# Recognition of a FeoA family protein by a minibinder

The surface covered on this FeoA family protein from Synergistales comprised an exposed strand edge, the helices beside it, and a loop bearing aromatic side chains. Its partner was a 94-residue minibinder.

Target sequence: MDVSLLRVKDGGWCVIRRMPSGEAALRLEALGLRPGKRIQKISGMPFHGPVTVCVDGRQVAIGHGVAARISVDTNLQGGSEEVCL

Starting binder sequence: GEEILSEKEFQEFLRKFKEFFLQAEKLGAIEIPKNVDLNNPEELVEYIKEVRRRFYNPDRPPPTKSGEMVIALMDGPMDVTRLPDGRYRIIYFN

Backbone model:
Amino acid sequence: MDVSLLRVKDGGWCVIRRMPSGEAALRLEALGLRPGKRIQKISGMPFHGPVTVCVDGRQVAIGHGVAARISVDTNLQGGSEEVCL
Amino acid sequence: GEEILSEKEFQEFLRKFKEFFLQAEKLGAIEIPKNVDLNNPEELVEYIKEVRRRFYNPDRPPPTKSGEMVIALMDGPMDVTRLPDGRYRIIYFN
């Protein structure tokens, strides 16, 4: 079952299932945020602030509106224990 | 979009953005100008607006180190108005 990245708890792991259309998504995909990628939500912010995730050991901050449109799967099995700072 | 925040909610909003900026500077995503006082609410609001504007259409090279932070995209412009009753109106464009 896929949910918005906004609904993942801080510290939660998930796998990206769908990216939104558009140039914003193309830029994020160049940073490694693509379908099939396992990421960790580091933090969200109240009141439409940015969302920070860990991807390939690096923190990436993403605008609230774009983050809302990223669909992820939180039902993970196995995986590395890579830690972002 | 529009949010109406109590004084307490507004201070939490500011605190979270200050934390975000300090972490982003620590990890090399931004350099906070020396003339910006993050402890001054008006200056912090203006810096939030500046960062949102800068990264709405980013032109940054990729990071060269593992563990660094990148601000990939931000949302659009934001305005903040203090209301007569002491609450705050935040208008933002996503």

Binder residues 67–73 ran along target residues 57–63, joined by backbone hydrogen bonds, while the binder's first helix lay across target M45, P46, F47 and P50. All structures and binding outcomes described here were computed rather than measured. Each step mutated the baseline, meaning the best design so far, and only improvements were carried forward.

## L5N and F17I

Consider L5N with F17I, which tended to worsen predicted binding. Binder L5 had rested on target F47, a contact that polar asparagine did not sustain. In the first helix, isoleucine kept target M45 but no longer reached G49 or P50. Either loss of nonpolar packing could have been responsible.

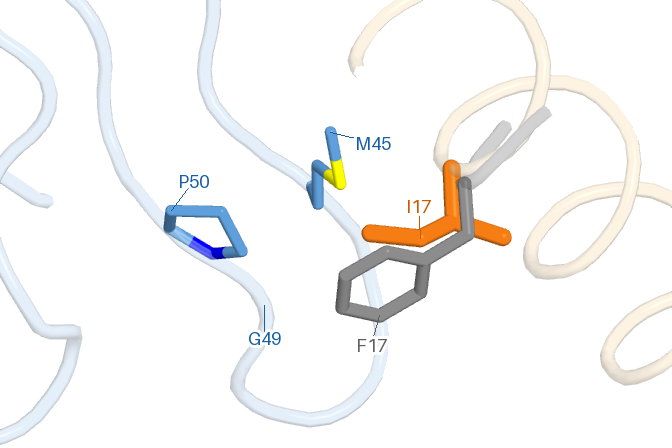
F17I beside target M45, G49 and P50, with the old side chain gray, the new one orange and target residues blue. Here and below, any dashes link polar atoms that lie close in one sampled model; the text follows the consensus of the predictions, so the two can differ.

## L73E

Relative to the baseline, L73E seemed to favor complex formation in the model. This loop position kept its backbone hydrogen bond with target G63, while the glutamate side chain added a bond to the G63 backbone and packed against target V66. A carboxylate can accept hydrogen bonds from amides near the start of a helix, as leucine cannot, which plausibly explained the gain. The mutation was retained.

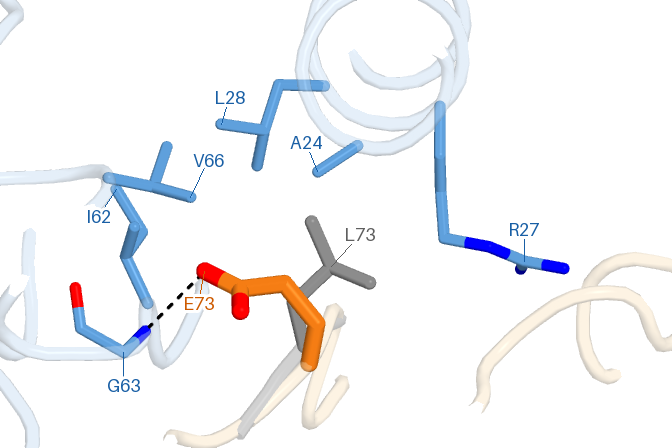
L73E among target A24, I62, G63 and V66.

## R60P and S66K

With R60P and S66K in place, the binder was predicted to outbind the baseline. Both lay in a binder loop. Proline removed a positive charge close to target R27, and lysine formed a salt bridge with target E82 where serine had lacked a stable partner. Nearby, binder P58, P61 and T64 settled against target R27, L31 and R58, respectively. Both mutations made electrostatic sense, though their contributions could not be separated, and both were kept.

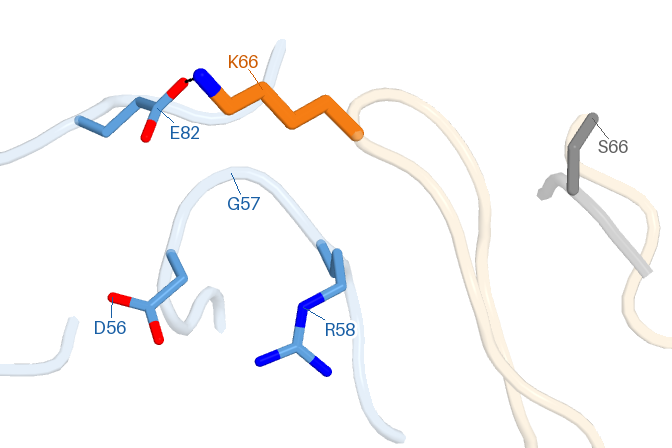
S66K near target R58 and E82, with the old binder laid onto the new pose.

## E9I and A72W

Following E9I and A72W, computed binding was greatly reduced. Helix position 9 lost contact with target F47. In the loop, tryptophan kept alanine's backbone bond to target A61 and spread over A24, R27, L28, L31, I62 and V66, but binder P58 lost target R27 and binder V70 lost target L31. The large ring may have displaced useful packing, although E9I could have shared the blame.

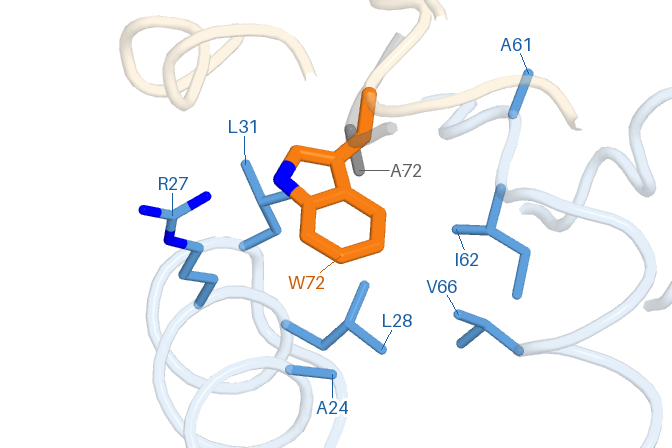
A72W among target A24, R27, L28, L31 and V66.

## L5K

Our calculations indicated that L5K was roughly neutral toward complex formation. Lysine lay against target F47 as leucine had, presumably through its methylene chain. Binder I90 gained contact with that ring while binder E9 lost it, leaving it covered.

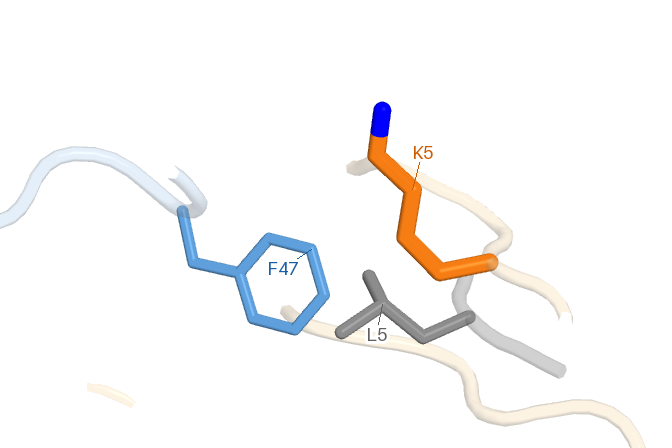
L5K beside target F47.

## F20Y and E73P

According to the prediction, F20Y with E73P made the binder far worse at holding the target. Tyrosine preserved the helix's contacts with target M45, P50 and A61. Proline kept the backbone bond with target G63 but gave up glutamate's side-chain bond there and its packing on A24 and V66. The contacts pointed toward position 73, though this step did not isolate it.

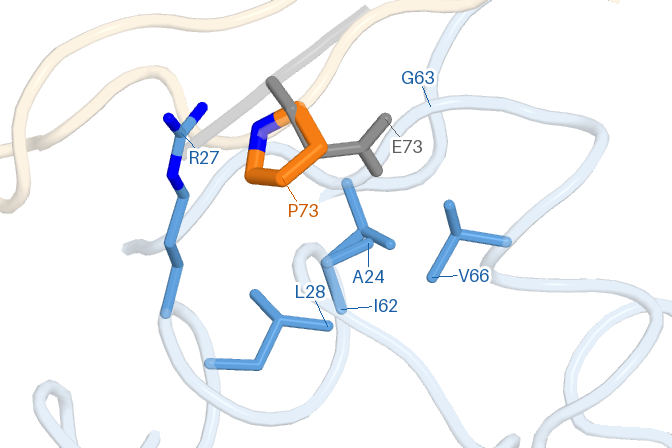
E73P near target A24, G63 and V66.

## K16R and A72V

K16R with A72V tended to worsen modelled binding. Arginine kept lysine's packing on target M45 and P46 and added a hydrogen bond to the G44 backbone. Valine reached target R27 and L28, yet binder P58 lost its packing on R27, and binder P61 and V70 left target L31. The resemblance to A72W suggested crowding at position 72, although neither substitution was tested alone.

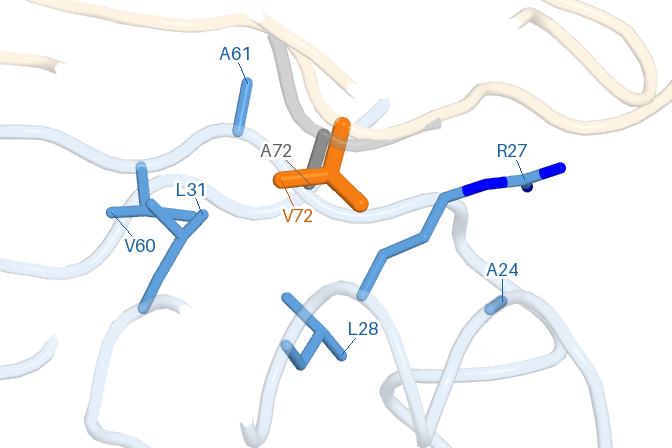
A72V near target R27, L28, L31 and A61.

## E3V

Relative to the baseline, E3V seemed to leave predicted complex formation unaffected. Glutamate in the binder's first strand had only grazed target F47 and H48, and valine made no lasting contact, so there was apparently little to lose.

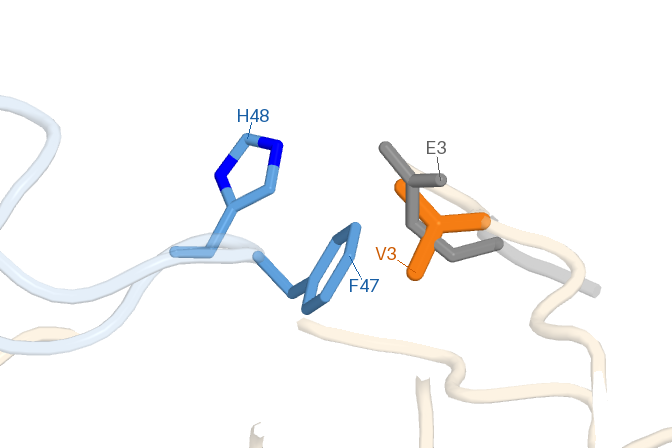
E3V near target F47 and H48.

## F13V

With F13V in place, the modelled binder appeared to match the baseline. The smaller helix residue still met target F47 and also touched P46, suggesting that nonpolar contact sufficed here without an aromatic ring.

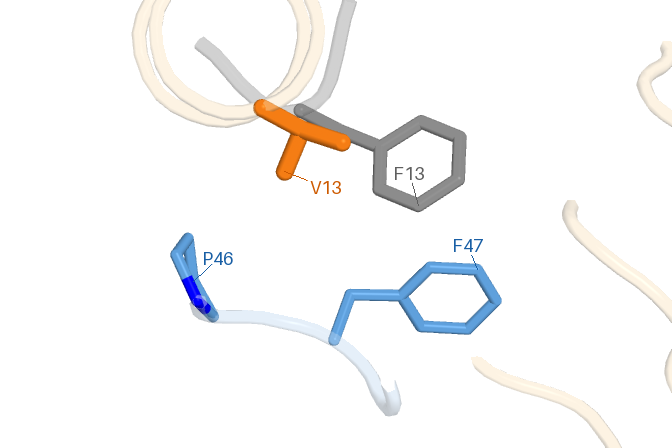
F13V beside target P46 and F47.

## E73P

Following E73P alone, predicted binding fell sharply. Proline touched target A24, R27 and L28 and kept the backbone bond with G63, but the side-chain bond to G63 and the packing on V66 disappeared. Contacts made by binder K16, R52 and T64 were also lost. Proline was thus sufficient for a large decline without F20Y. Like leucine, it lacked glutamate's hydrogen-bonding side chain, and its rigid ring may also have strained the loop.

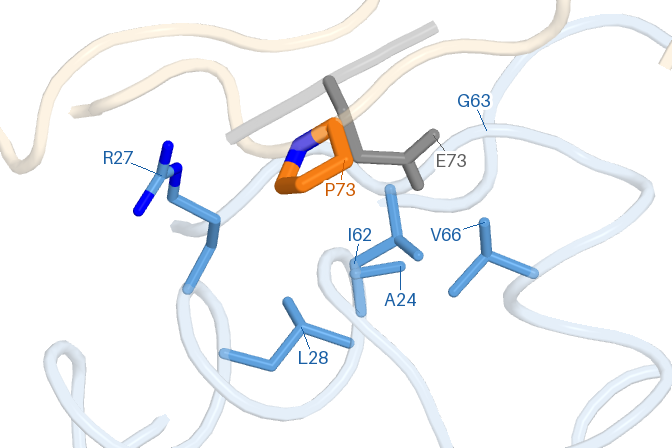
E73P among target A24, R27, L28, G63 and V66.

## F13V and Q23H

Our calculations indicated that F13V with Q23H was about neutral. Valine again maintained contact with target F47. Farther along the helix, histidine formed a hydrogen bond to target Q59, which glutamine had only brushed. The new bond brought no evident benefit, perhaps because it merely replaced bonds to water.

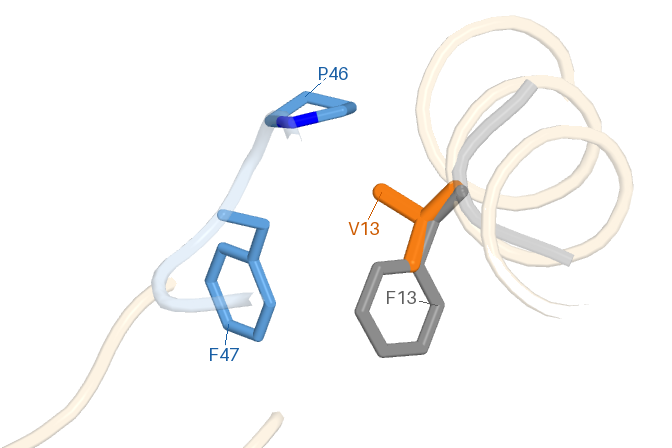
F13V next to target P46 and F47.

## M74G

According to the prediction, M74G made the binder far worse at holding the target. Methionine had reached from its loop to target P50. With glycine, the binder could not be placed reliably, so new contacts could not be assigned. Removing the side chain probably both emptied a nonpolar space and loosened the backbone between binder E73 and D75.

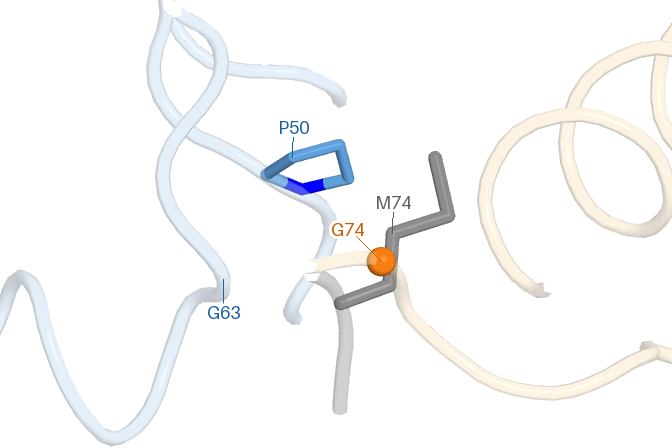
M74G near target P50 and G63.

## L27M

Consider L27M, which tended to weaken computed binding. Both side chains extended from the first helix onto target Q59, so the contacts did not explain the result. The more flexible methionine may have been costlier to immobilize.

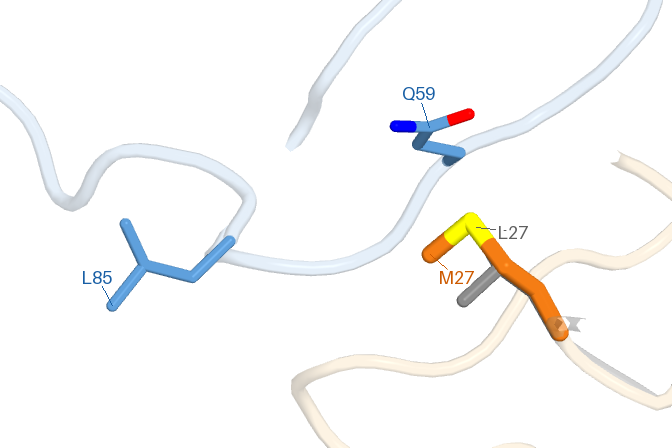
L27M near target Q59 and L85.

## K16E and F17W

Relative to the baseline, K16E with F17W was predicted to favor complex formation. Glutamate kept lysine's contacts with target M45 and P46, while tryptophan covered M45 and P50 but no longer G49. Binder E3 and E12 gained packing on target F47, and E3 also on H48, although binder R52 and T64 lost contacts. The helix may have seated better against the target loop, but neither mutation could be credited alone. Both entered the baseline.

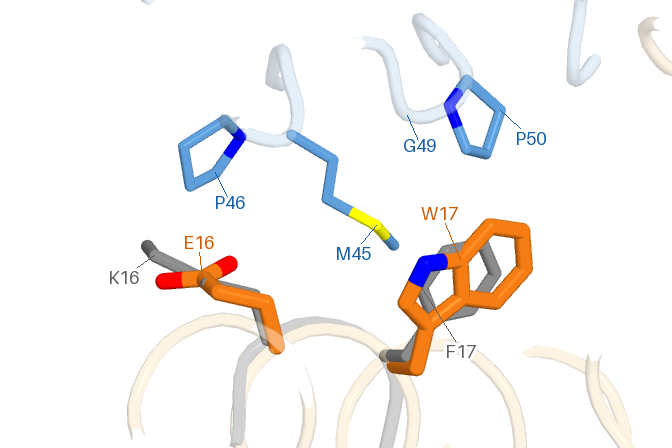
F17W and K16E beside target M45, P46, G49 and P50.

## F13V and G67T

With F13V and G67T in place, the binder appeared to underperform the baseline in the calculations. Valine still touched target F47. Threonine, however, lost glycine's backbone hydrogen bond with target G57 and scarcely reached R58, and neighboring binder K66 lost its packing on target E82. Since F13V had been neutral on the previous baseline, G67T was the likelier cause, perhaps because this loop needed a conformation most accessible to glycine.

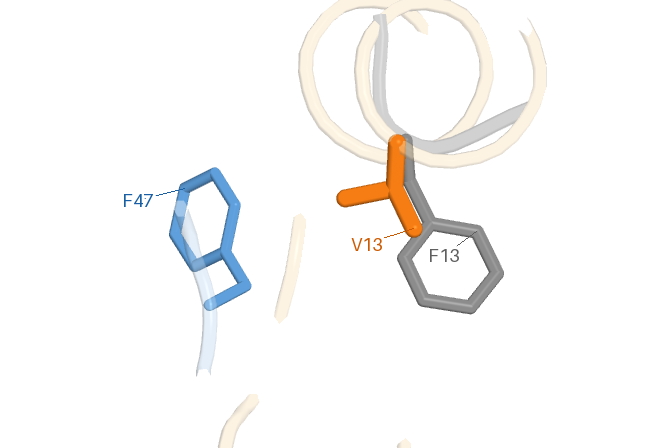
F13V beside target F47.

## E16D and E68P

Following E16D and E68P, modelled binding was reduced. The shorter aspartate kept target M45 but lost P46, which lysine, arginine and glutamate had all reached. Proline preserved the backbone bond with target Q59 and added contact with L85, while earlier in the loop binder P58 lost its hydrogen bond to target R27 and binder P61 left target L31. Either shorter reach or a shifted loop could have accounted for the decline.

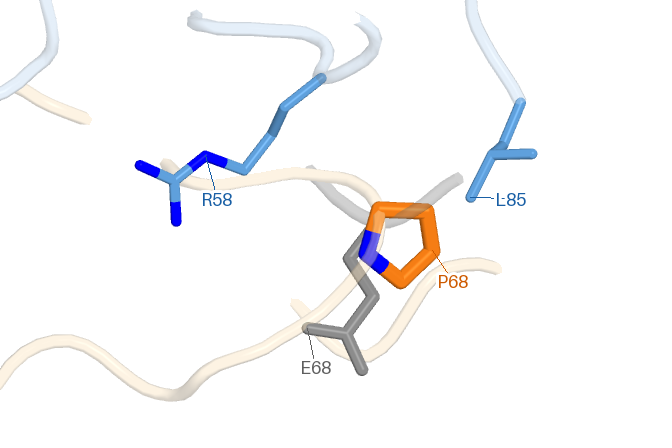
E68P near target R58 and L85.

## The resulting binder

The best design combined K16E, F17W, R60P, S66K and L73E. It was predicted to bind far better than the starting binder, and its interface was modelled with confidence.

Final binder sequence: GEEILSEKEFQEFLREWKEFFLQAEKLGAIEIPKNVDLNNPEELVEYIKEVRRRFYNPDPPPPTKKGEMVIAEMDGPMDVTRLPDGRYRIIYFN

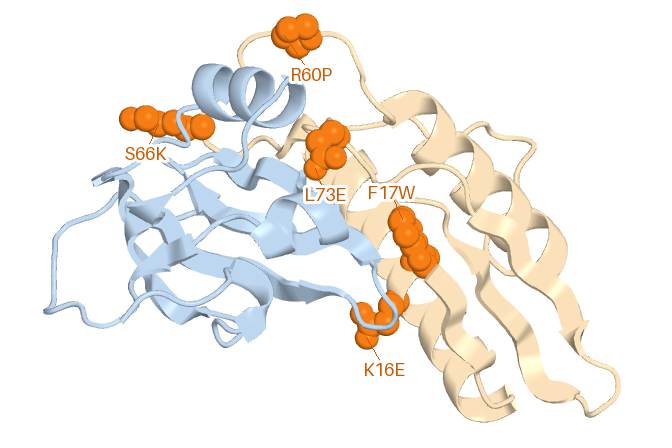
The whole final complex, with the target pale blue, the binder pale orange and side chains that differ from the start as orange spheres.

## What this target wants from a binder

The predictions favored backbone pairing along target G57–G63, with binder V70 packed on target L31 and V60. At one end of this segment they favored glutamate at binder position 73 to bond with target G63 and methionine at 74 against target P50, alongside D75, which bonded to the target backbone at H64 and G65 but was never varied. At the other end, paired mutations suggested glycine at 67, lysine at 66 facing target E82, and no positive charge at 60 beside target R27.

On the binder's first helix, the favored arrangement placed aromatic side chains at 17 and 20 over target M45 and P50, a long side chain at 16, and leucine at 27. Around target F47, binder positions 3, 5 and 13 were more tolerant, with the neutral substitutions at 5 and 13 keeping contact with the ring. The predictions argued most strongly against proline at 73 and glycine at 74 and, less directly, against enlarging A72, where new contacts came at the expense of existing ones.